Reshaping a minibinder against a Dioscorea phytocyanin

The starting design is a helical minibinder of 82 residues, and its target is a phytocyanin domain-containing protein from Dioscorea.

Target sequence: MESHFSRVFFFLLTISFTIMVDSHHTEAIEYTVGDSDRWSTGINYLEWSQKYNFTVGDILVFKYVLSQHNVYQVTETTFRSCDMTSGIISIHLSGNDRIELKEPTKYWFICTTKGHCKGGMRFGITVAESNHGEEEAPPSDYTTSTSSGDSSQ

Starting binder sequence: MDRELERLIRRLERKERRFVEFLSKFFDEEDLKKYVRRYLRRRAEGDSGEMLSFIDQLLQLAESMSSSDYEELKRIRRRFRQ

Predicted starting complex, target first:
């Protein structure tokens, strides 16, 4: 005869572990582009951009010395060519630019200082839907995650 | 050439110098000095893979690069494979 206590104990341990793992991305995150290297020449920003899972509501922060760099949000075509005669979406020049990722789409950024874009001061990211707007819908008694179906919005 | 840049370049291996010479197509001397200083510091800390990683990034962005520059960068990259 199997004890009810033993079954309940195992379920509680499993649920507790799952809840702790699932709760780590519950708010908008600010990312300093380039981390401690900031926005500068000679950094592998393609590699940097692959380090994180960007979601709607997250914020990119570009930190740099004024007049040495800038931030242009551009189209994919302009990102690939570094030709700024077209495809400019927005221009940021403050030295501490905060850019909220409002849409679940692809974003491309470059520096237009002579030689910098072609020299690798550019990157693209893909931004996913946010989980933060989901109503609480417990798929089981022990989880508060709404990751089932309803988070795809 | 700037005397500080010359001193920094002398601390590089031959393959590293060839890449820094390639970078001069895009970067002025102040940008090159910043790059080499950061690289040498990282290499001294045991992270010598940064230069190869950056070469690989530039190769991924080849659409903005001439055919001759692309082939030159590929030749430079091959020296890092040992």
């Amino acid at each position: 005869m199997e004890s009810h206590f033993s079954r309940v104990f195992f379920f509680l341990l499993t649920i507790s572990f799952t809840i702790m793992v699932d709760s780590h991305h519950t708010e908008a995150i600010e990312y300093t582009v380039g981390d401690s290297d900031r926005w500068s020449t000679g950094i592998n920003y393609l590699e940097w951009s692959q380090k994180y899972n960007f979601t709607v509501g997250d914020i990119l922060v570009f930190k740099y010395v004024l007049s040495q760099h800038n931030v242009y949000q551009v189209t994919e075509t302009t990102f690939r060519s570094c030709d700024m005669t077209s495809g400019i979406i927005s221009i940021h020049l403050s030295g501490n630019d905060r850019i909220e990722l409002k849409e679940p789409t692809k974003y491309w950024f470059i520096c237009t200082t002579k030689g910098h874009c072609k020299g690798g001061m550019r990157f693209g990211i893909t931004v996913a839907e946010s989980n933060h707007g989901e109503e609480e819908a417990p798929p089981s008694d022990y989880t508060t995650s709404t990751s089932s179906g309803d988070s795809s919005q | 050439m700037d005397r500080e840049l010359e001193r920094l370049i002398r601390r590089l291996e031959r393959k590293e110098r060839r890449f820094v010479e390639f970078l001069s197509k895009f970067f002025d001397e102040e940008d090159l000095k910043k790059y080499v200083r950061r690289y040498l510091r990282r290499r001294a800390e045991g992270d010598s893979g940064e230069m190869l990683s950056f070469i690989d990034q530039l190769l991924q962005l080849a659409e903005s690069m001439s055919s001759s520059d692309y082939e030159e960068l590929k030749r430079i990259r091959r020296r890092f494979r040992q």

All structures and binding outcomes here are computer predictions, with no measurement behind them.

The binder lies across several target loops and short helices. Its F26, F27 and D31 meet the target's G115 to G119 stretch, while Y35, R38 and R42 on helix 3 face the target loop from D37 to I43. Binder helix 4 runs from F54 and Q57, near that same loop, to L61, E63 and S64, near the target's F79 to S81 and R122.

Each variant is built on and compared with the template, meaning the best design up to that point. Replacements are always in the binder.

1. Q: What happens when E63W and S64H put two rings into helix 4? A: The pair brings a large predicted loss. In the template, E63 rests against the target's R80, and S64 touches S81 and K118 while hydrogen bonding to R122. The variant cannot be placed reliably on the target. Crowding is conceivable, but the loss cannot be assigned to either replacement.

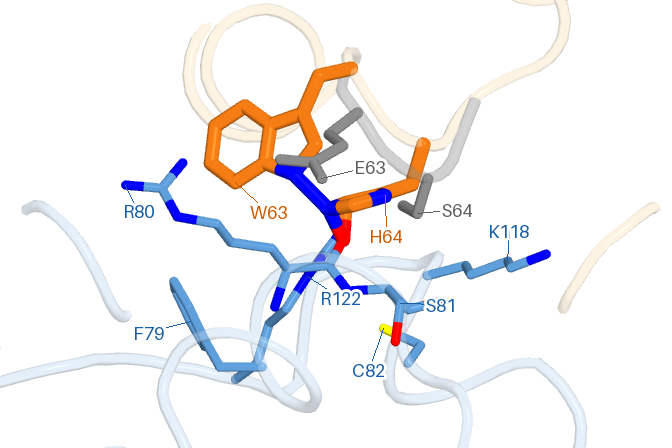
S64H and E63W near the target's R80, S81, K118 and R122, with old side chains in gray, new ones in orange and target residues in blue. In every panel, a dashed line is a polar contact in that particular model; the text goes by what most predictions agree on, which may be fewer bonds.

2. Q: How does L61I, a change of branching in helix 4, fare? A: It is predicted to be harmless. Leucine sits against the target's L46, F79 and R122, and isoleucine keeps these neighbors while adding R80 and Y142. Both hydrophobic shapes seem to fit, but the wider reach brings no advantage, and L61 stays.

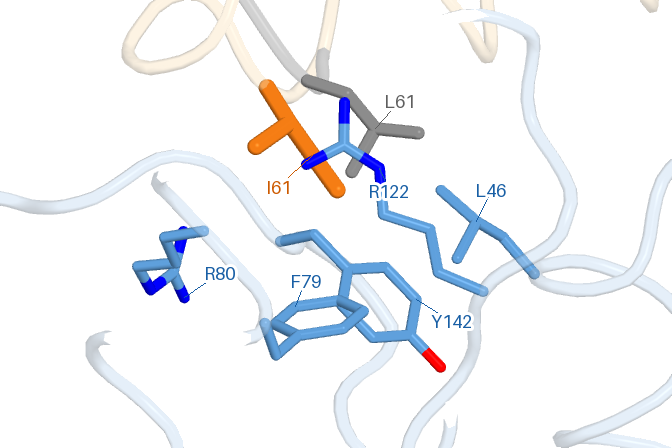
L61I by the target's L46, F79, R80, R122 and Y142, with the old binder overlaid on the new pose.

3. Q: What does D31W do in helix 3? A: It is predicted to diminish binding sharply. The aspartate hydrogen bonds to the target's H116, whereas the tryptophan variant has no trustworthy pose. A bulky indole probably makes a poor stand-in for a small carboxylate that can accept a bond from histidine.

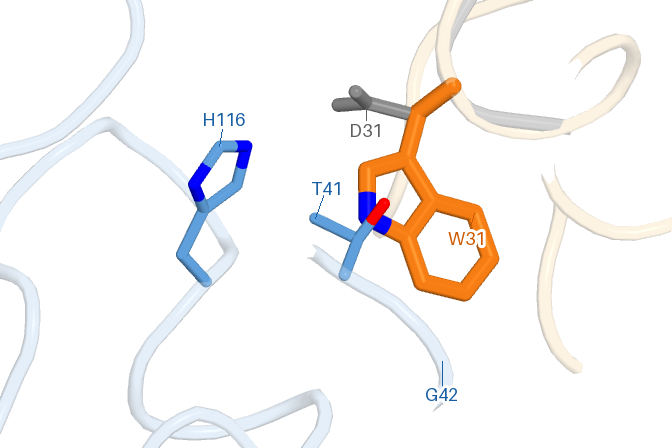
D31W near the target's T41, G42 and H116, with the variant overlaid on the earlier design's pose.

4. Q: And E63Y, a single ring in helix 4? A: No real change is predicted. Tyrosine leans on the target's R80 as glutamate does, though the binder's neighboring S64 loses its contact with S81 and its hydrogen bond to R122. A negative charge beside R80 therefore looks dispensable. The template keeps E63.

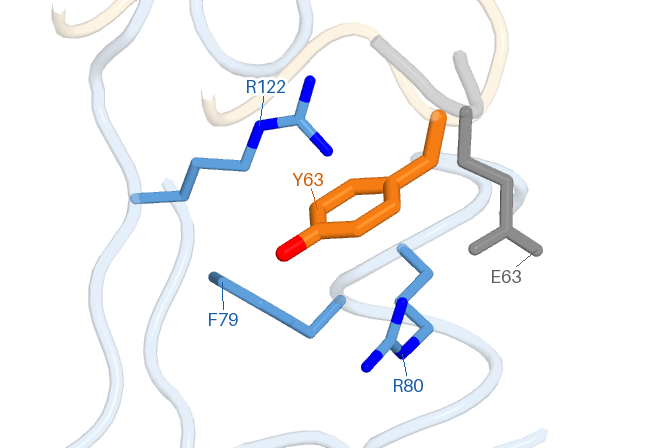
E63Y beside the target's F79, R80 and R122.

5. Q: What comes of adding a hydroxyl to helix 4 with F54Y? A: The result is a predicted gain. Phenylalanine lies against the target's G42 and I43. Tyrosine gives up I43 in this model, stays on G42 and forms a hydrogen bond to the backbone of G119. Glycine leaves its backbone accessible, so the hydroxyl plausibly helps by tying the ring to a second target segment. Y54 enters the template.

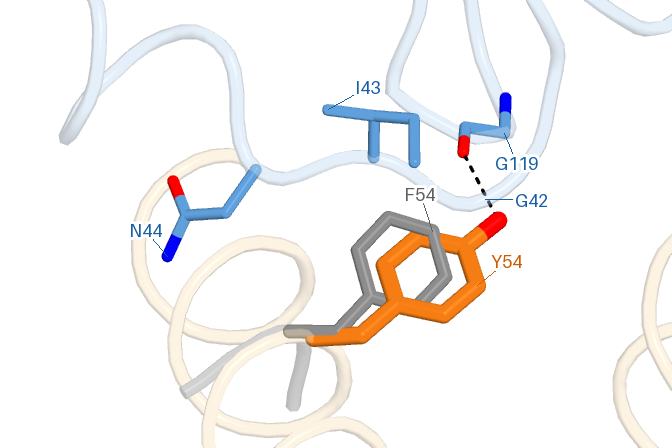
F54Y among the target's G42, I43, N44 and G119.

6. Q: How does the design respond to Y39G in helix 3? A: A large loss is predicted, and the variant finds no dependable position on the target. Y39 has no lasting target contact, so the interface offers no explanation. Glycine removes the whole side chain and tends to destabilize helices, which suggests damage to the binder's own fold.

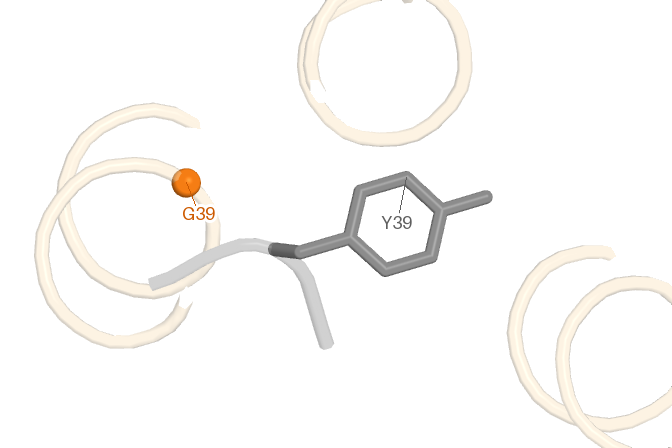
Y39G with the variant overlaid on the earlier design's pose and no target residue near enough to draw.

7. Q: What about R38E in helix 3 together with Q60L in helix 4? A: The combination is predicted to be harmless. R38 hydrogen bonds to the backbone of the target's T41 and touches I43, while glutamate holds on to nothing steadily. L60 meets the target's L46 just as Q60 does, and the binder's K34 loses a hydrogen bond to the target's Q68. Either the lost contacts matter little or the leucine offsets them. Neither replacement is kept.

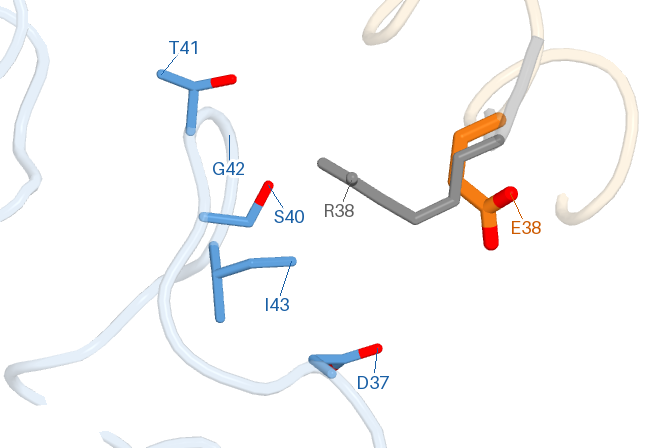
R38E facing the target's D37, T41 and I43.

8. Q: Where do Q57A and S64E, both in helix 4, leave the design? A: Predicted binding is about level. Q57 hydrogen bonds to the target backbone at I43, Y45 and L46, and alanine retains only contact with N44 and L46. Glutamate at 64 trades serine's links to the target's S81 and R122 for contact with R80. The glutamine's hydrogen bonds appear less important than they look, although the second replacement could mask a cost. The template is unchanged.

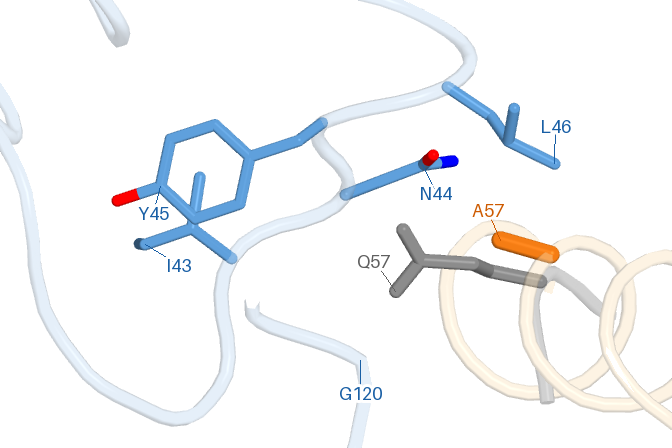
Q57A beside the target's I43, N44, Y45 and L46.

9. Q: What follows from D31E in helix 3 with Q57M in helix 4? A: Together they are predicted to boost binding. E31 touches and hydrogen bonds to the target's H116, as D31 does. Methionine sheds the glutamine's backbone hydrogen bonds, remains against the target's N44 and L46, and reaches G120. A flexible nonpolar chain may fill this space well, but the gain belongs to the pair, and both are carried forward.

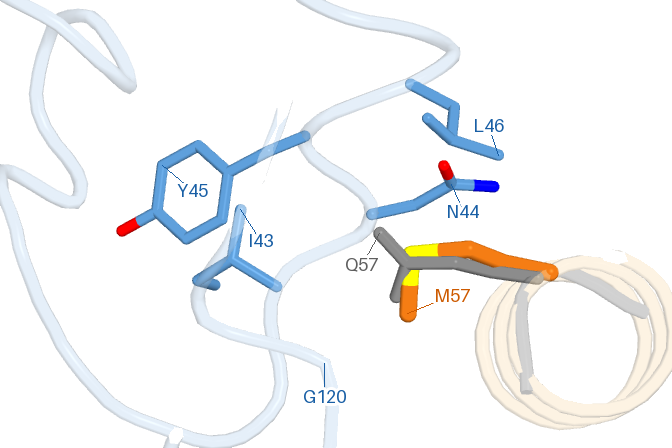
Q57M near the target's N44, L46 and G120, with the old binder overlaid on the new pose.

10. Q: What is the effect of F27H, in the loop after helix 2? A: It is predicted to be very harmful. Phenylalanine spans the target's T41, H116 and G119, and with histidine the binding arrangement becomes uncertain. The smaller, more polar ring is probably less suited to being tucked between these two target segments.

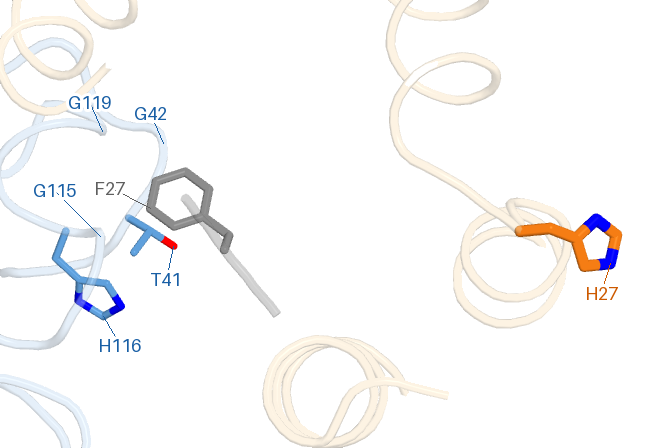
F27H near the target's T41, H116 and G119, with the variant overlaid on the earlier design's pose.

11. Q: How does S64Y play out in helix 4? A: It makes little predicted difference. Serine touches the target's S81, C82 and K118 and hydrogen bonds to R122. Tyrosine lies against R80 and S81 instead, while the binder's M57 picks up the target's I43. Position 64 can evidently hold a ring, so bulk there is not enough to explain variant 1. S64 stays.

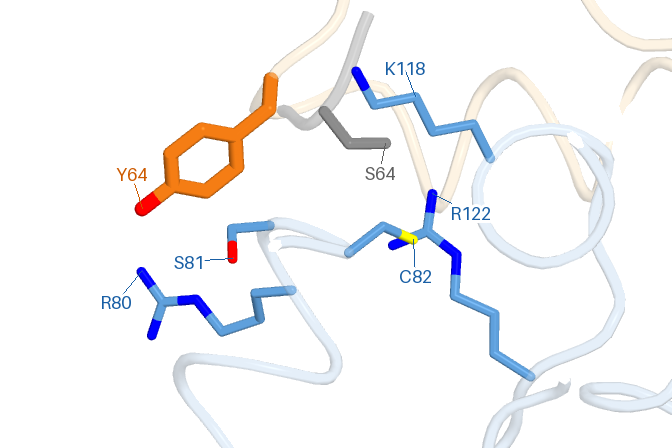
S64Y near the target's R80, S81, C82, K118 and R122.

12. Q: What happens with F26L in helix 2 plus E31D, which restores the starting aspartate? A: Neither gain nor loss is predicted. Leucine keeps the target's K118 but lets go of G115 and G119, and the binder's F27 takes up G115. D31 still hydrogen bonds to H116. Either acid seems workable at 31, and the neighboring ring may partly cover for the smaller leucine. The template retains F26 and E31.

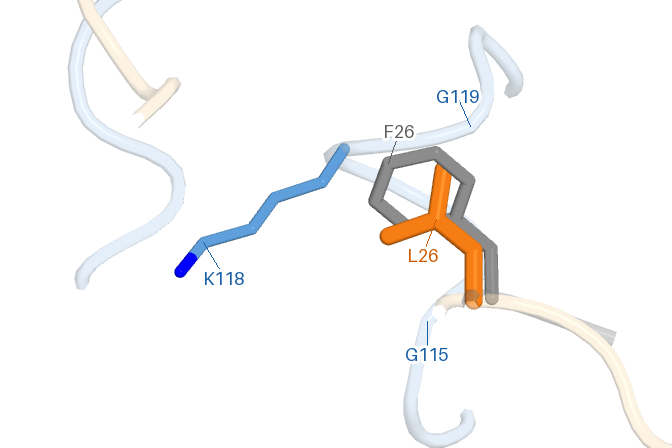
F26L beside the target's G115, K118 and G119.

13. Q: How do L61N and E63P affect the design from helix 4? A: They are predicted to be harmless. Asparagine touches only the target's R122, dropping leucine's contacts with L46 and F79 and its backbone hydrogen bond. Proline, like glutamate in this template, only grazes R80. The binder's Y54 meanwhile gains the target's I43 and N44, which may compensate. This end of the helix looks forgiving, but neither replacement is adopted.

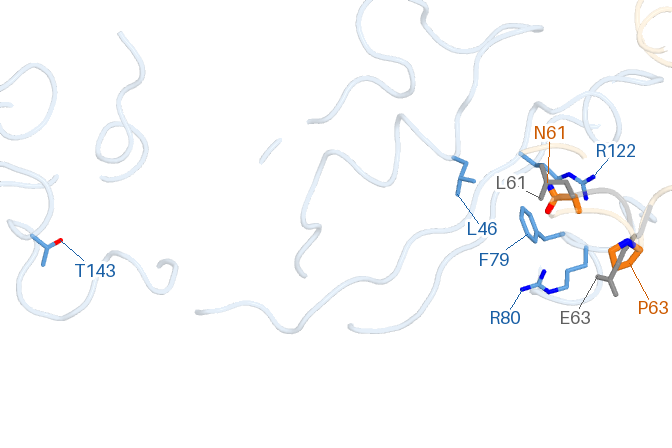
L61N and E63P near the target's L46, F79, R80 and R122.

14. Q: What does shortening a helix 3 side chain with K34S do? A: Predicted binding holds steady. Lysine hydrogen bonds to the target's Q68, whereas serine has no regular partner, and the binder's Q60 also slips off the target's L46. As in variant 7, the Q68 bond seems expendable, perhaps because water can satisfy both partners. K34 remains.

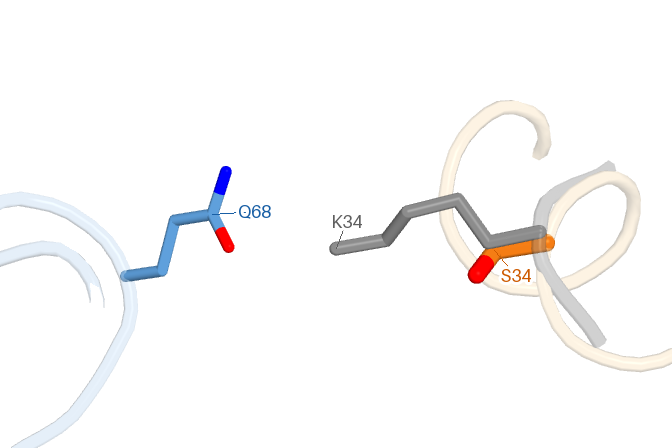
K34S and the target's Q68.

15. Q: How does E31W fare in helix 3 of the current template? A: It produces a large predicted loss. Tryptophan abandons glutamate's partner, the target's H116, to touch and hydrogen bond to T41. Nearby, the binder's F26 loses G115 and G119, and F27 loses T41. New contacts from F27 to G115 and from Y54 to G119 apparently cannot make up for this. Taken with variant 3, the result suggests that the indole both forfeits the histidine bond and disturbs neighboring rings.

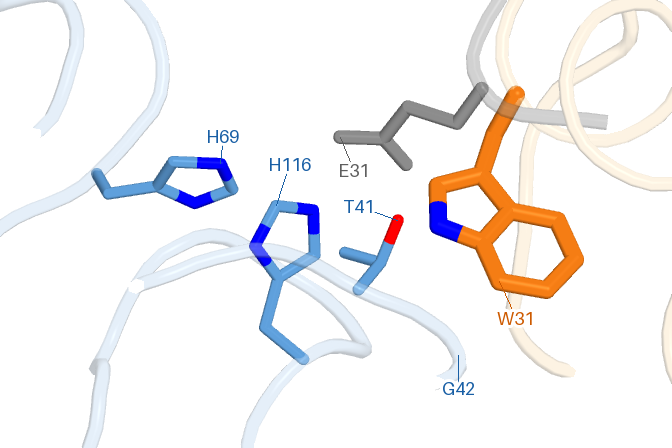
E31W near the target's T41, G42 and H116.

16. Q: What about R38K, exchanging one positive residue for another in helix 3? A: This is a predicted draw. Arginine rests on the target's I43 in this template, while lysine forms a salt bridge with D37. Since the variant carrying glutamate here also holds level, charge at 38 seems to have little influence. R38 stays.

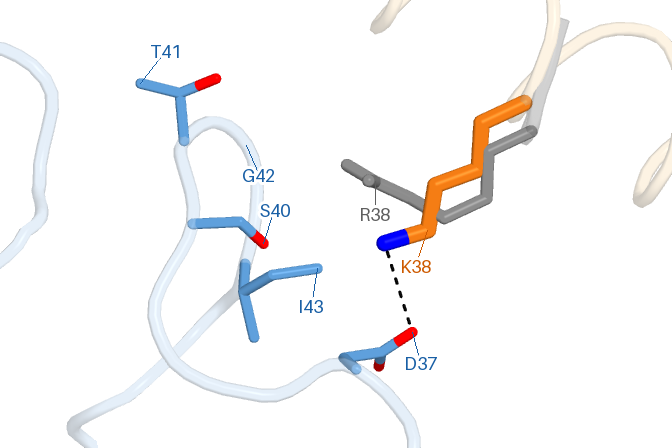
R38K beside the target's D37, T41 and I43.

17. Q: What does removing a helix 4 hydroxyl with S64A do? A: It is predicted to be harmless. Alanine preserves contact with the target's S81, C82 and K118, loses the hydrogen bond to R122 and makes a backbone-to-backbone bond with R80. The serine hydroxyl appears optional, though nothing is gained and the template keeps it.

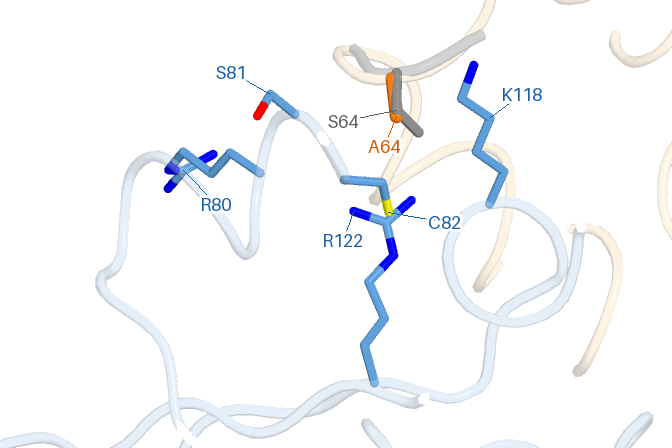
S64A among the target's R80, S81, C82, K118 and R122.

18. Q: What does F26Y do in helix 2? A: It is predicted to be helpful. Tyrosine covers the same target residues as phenylalanine, G115, K118 and G119, and the binder's Y54 regains the target's I43. No hydrogen bond to the target appears for the new hydroxyl, so the contacts do not clearly explain the gain, though a subtle improvement in seating is possible. Y26 joins the template.

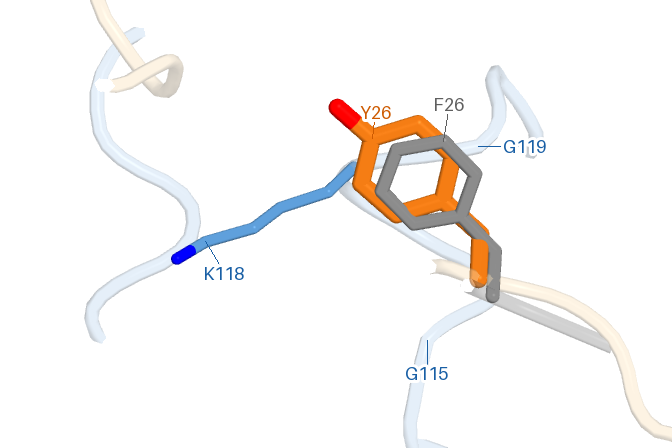
F26Y against the target's G115, K118 and G119.

The best design overall is variant 18, carrying F26Y, D31E, F54Y and Q57M. It shows a large predicted gain over the start, and its interface is modelled with confidence.

Final binder sequence: MDRELERLIRRLERKERRFVEFLSKYFDEEELKKYVRRYLRRRAEGDSGEMLSYIDMLLQLAESMSSSDYEELKRIRRRFRQ

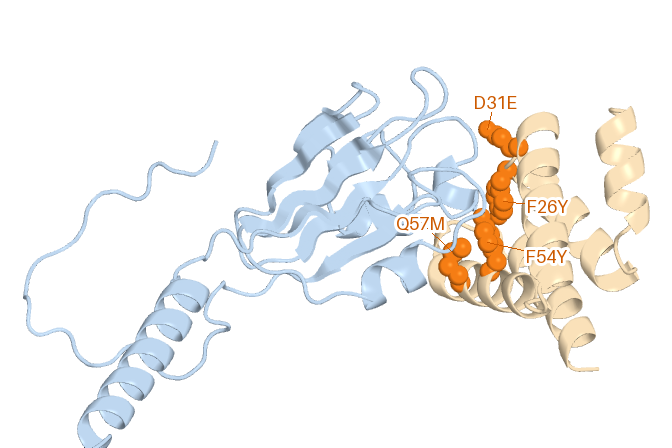
The whole final complex, with the target in pale blue, the binder in pale orange and side chains that differ from the start as orange spheres.

So what does this target want? The predictions favor aromatic rings over its glycine-rich surface, formed by the T41 to N44 loop and the G115 to G120 stretch. On the binder, that means tyrosine at 26, phenylalanine at 27 and tyrosine at 54, whose hydroxyl can reach the target's G119 backbone. They also favor an acid at binder position 31 to hydrogen bond with H116, and methionine at 57 against N44, L46 and G120, although methionine's predicted gain comes only in company with D31E.

The binder's Y35 and L58 also cover target glycines, but are never varied. Binder positions 34, 38, 60, 61, 63 and 64 each tolerate at least one replacement, and additional contacts there bring no predicted reward. The choices to avoid, according to the predictions, are tryptophan at 31, histidine at 27, the combination of W63 and H64, and glycine at 39, where the tyrosine may support the fold without holding the target at all.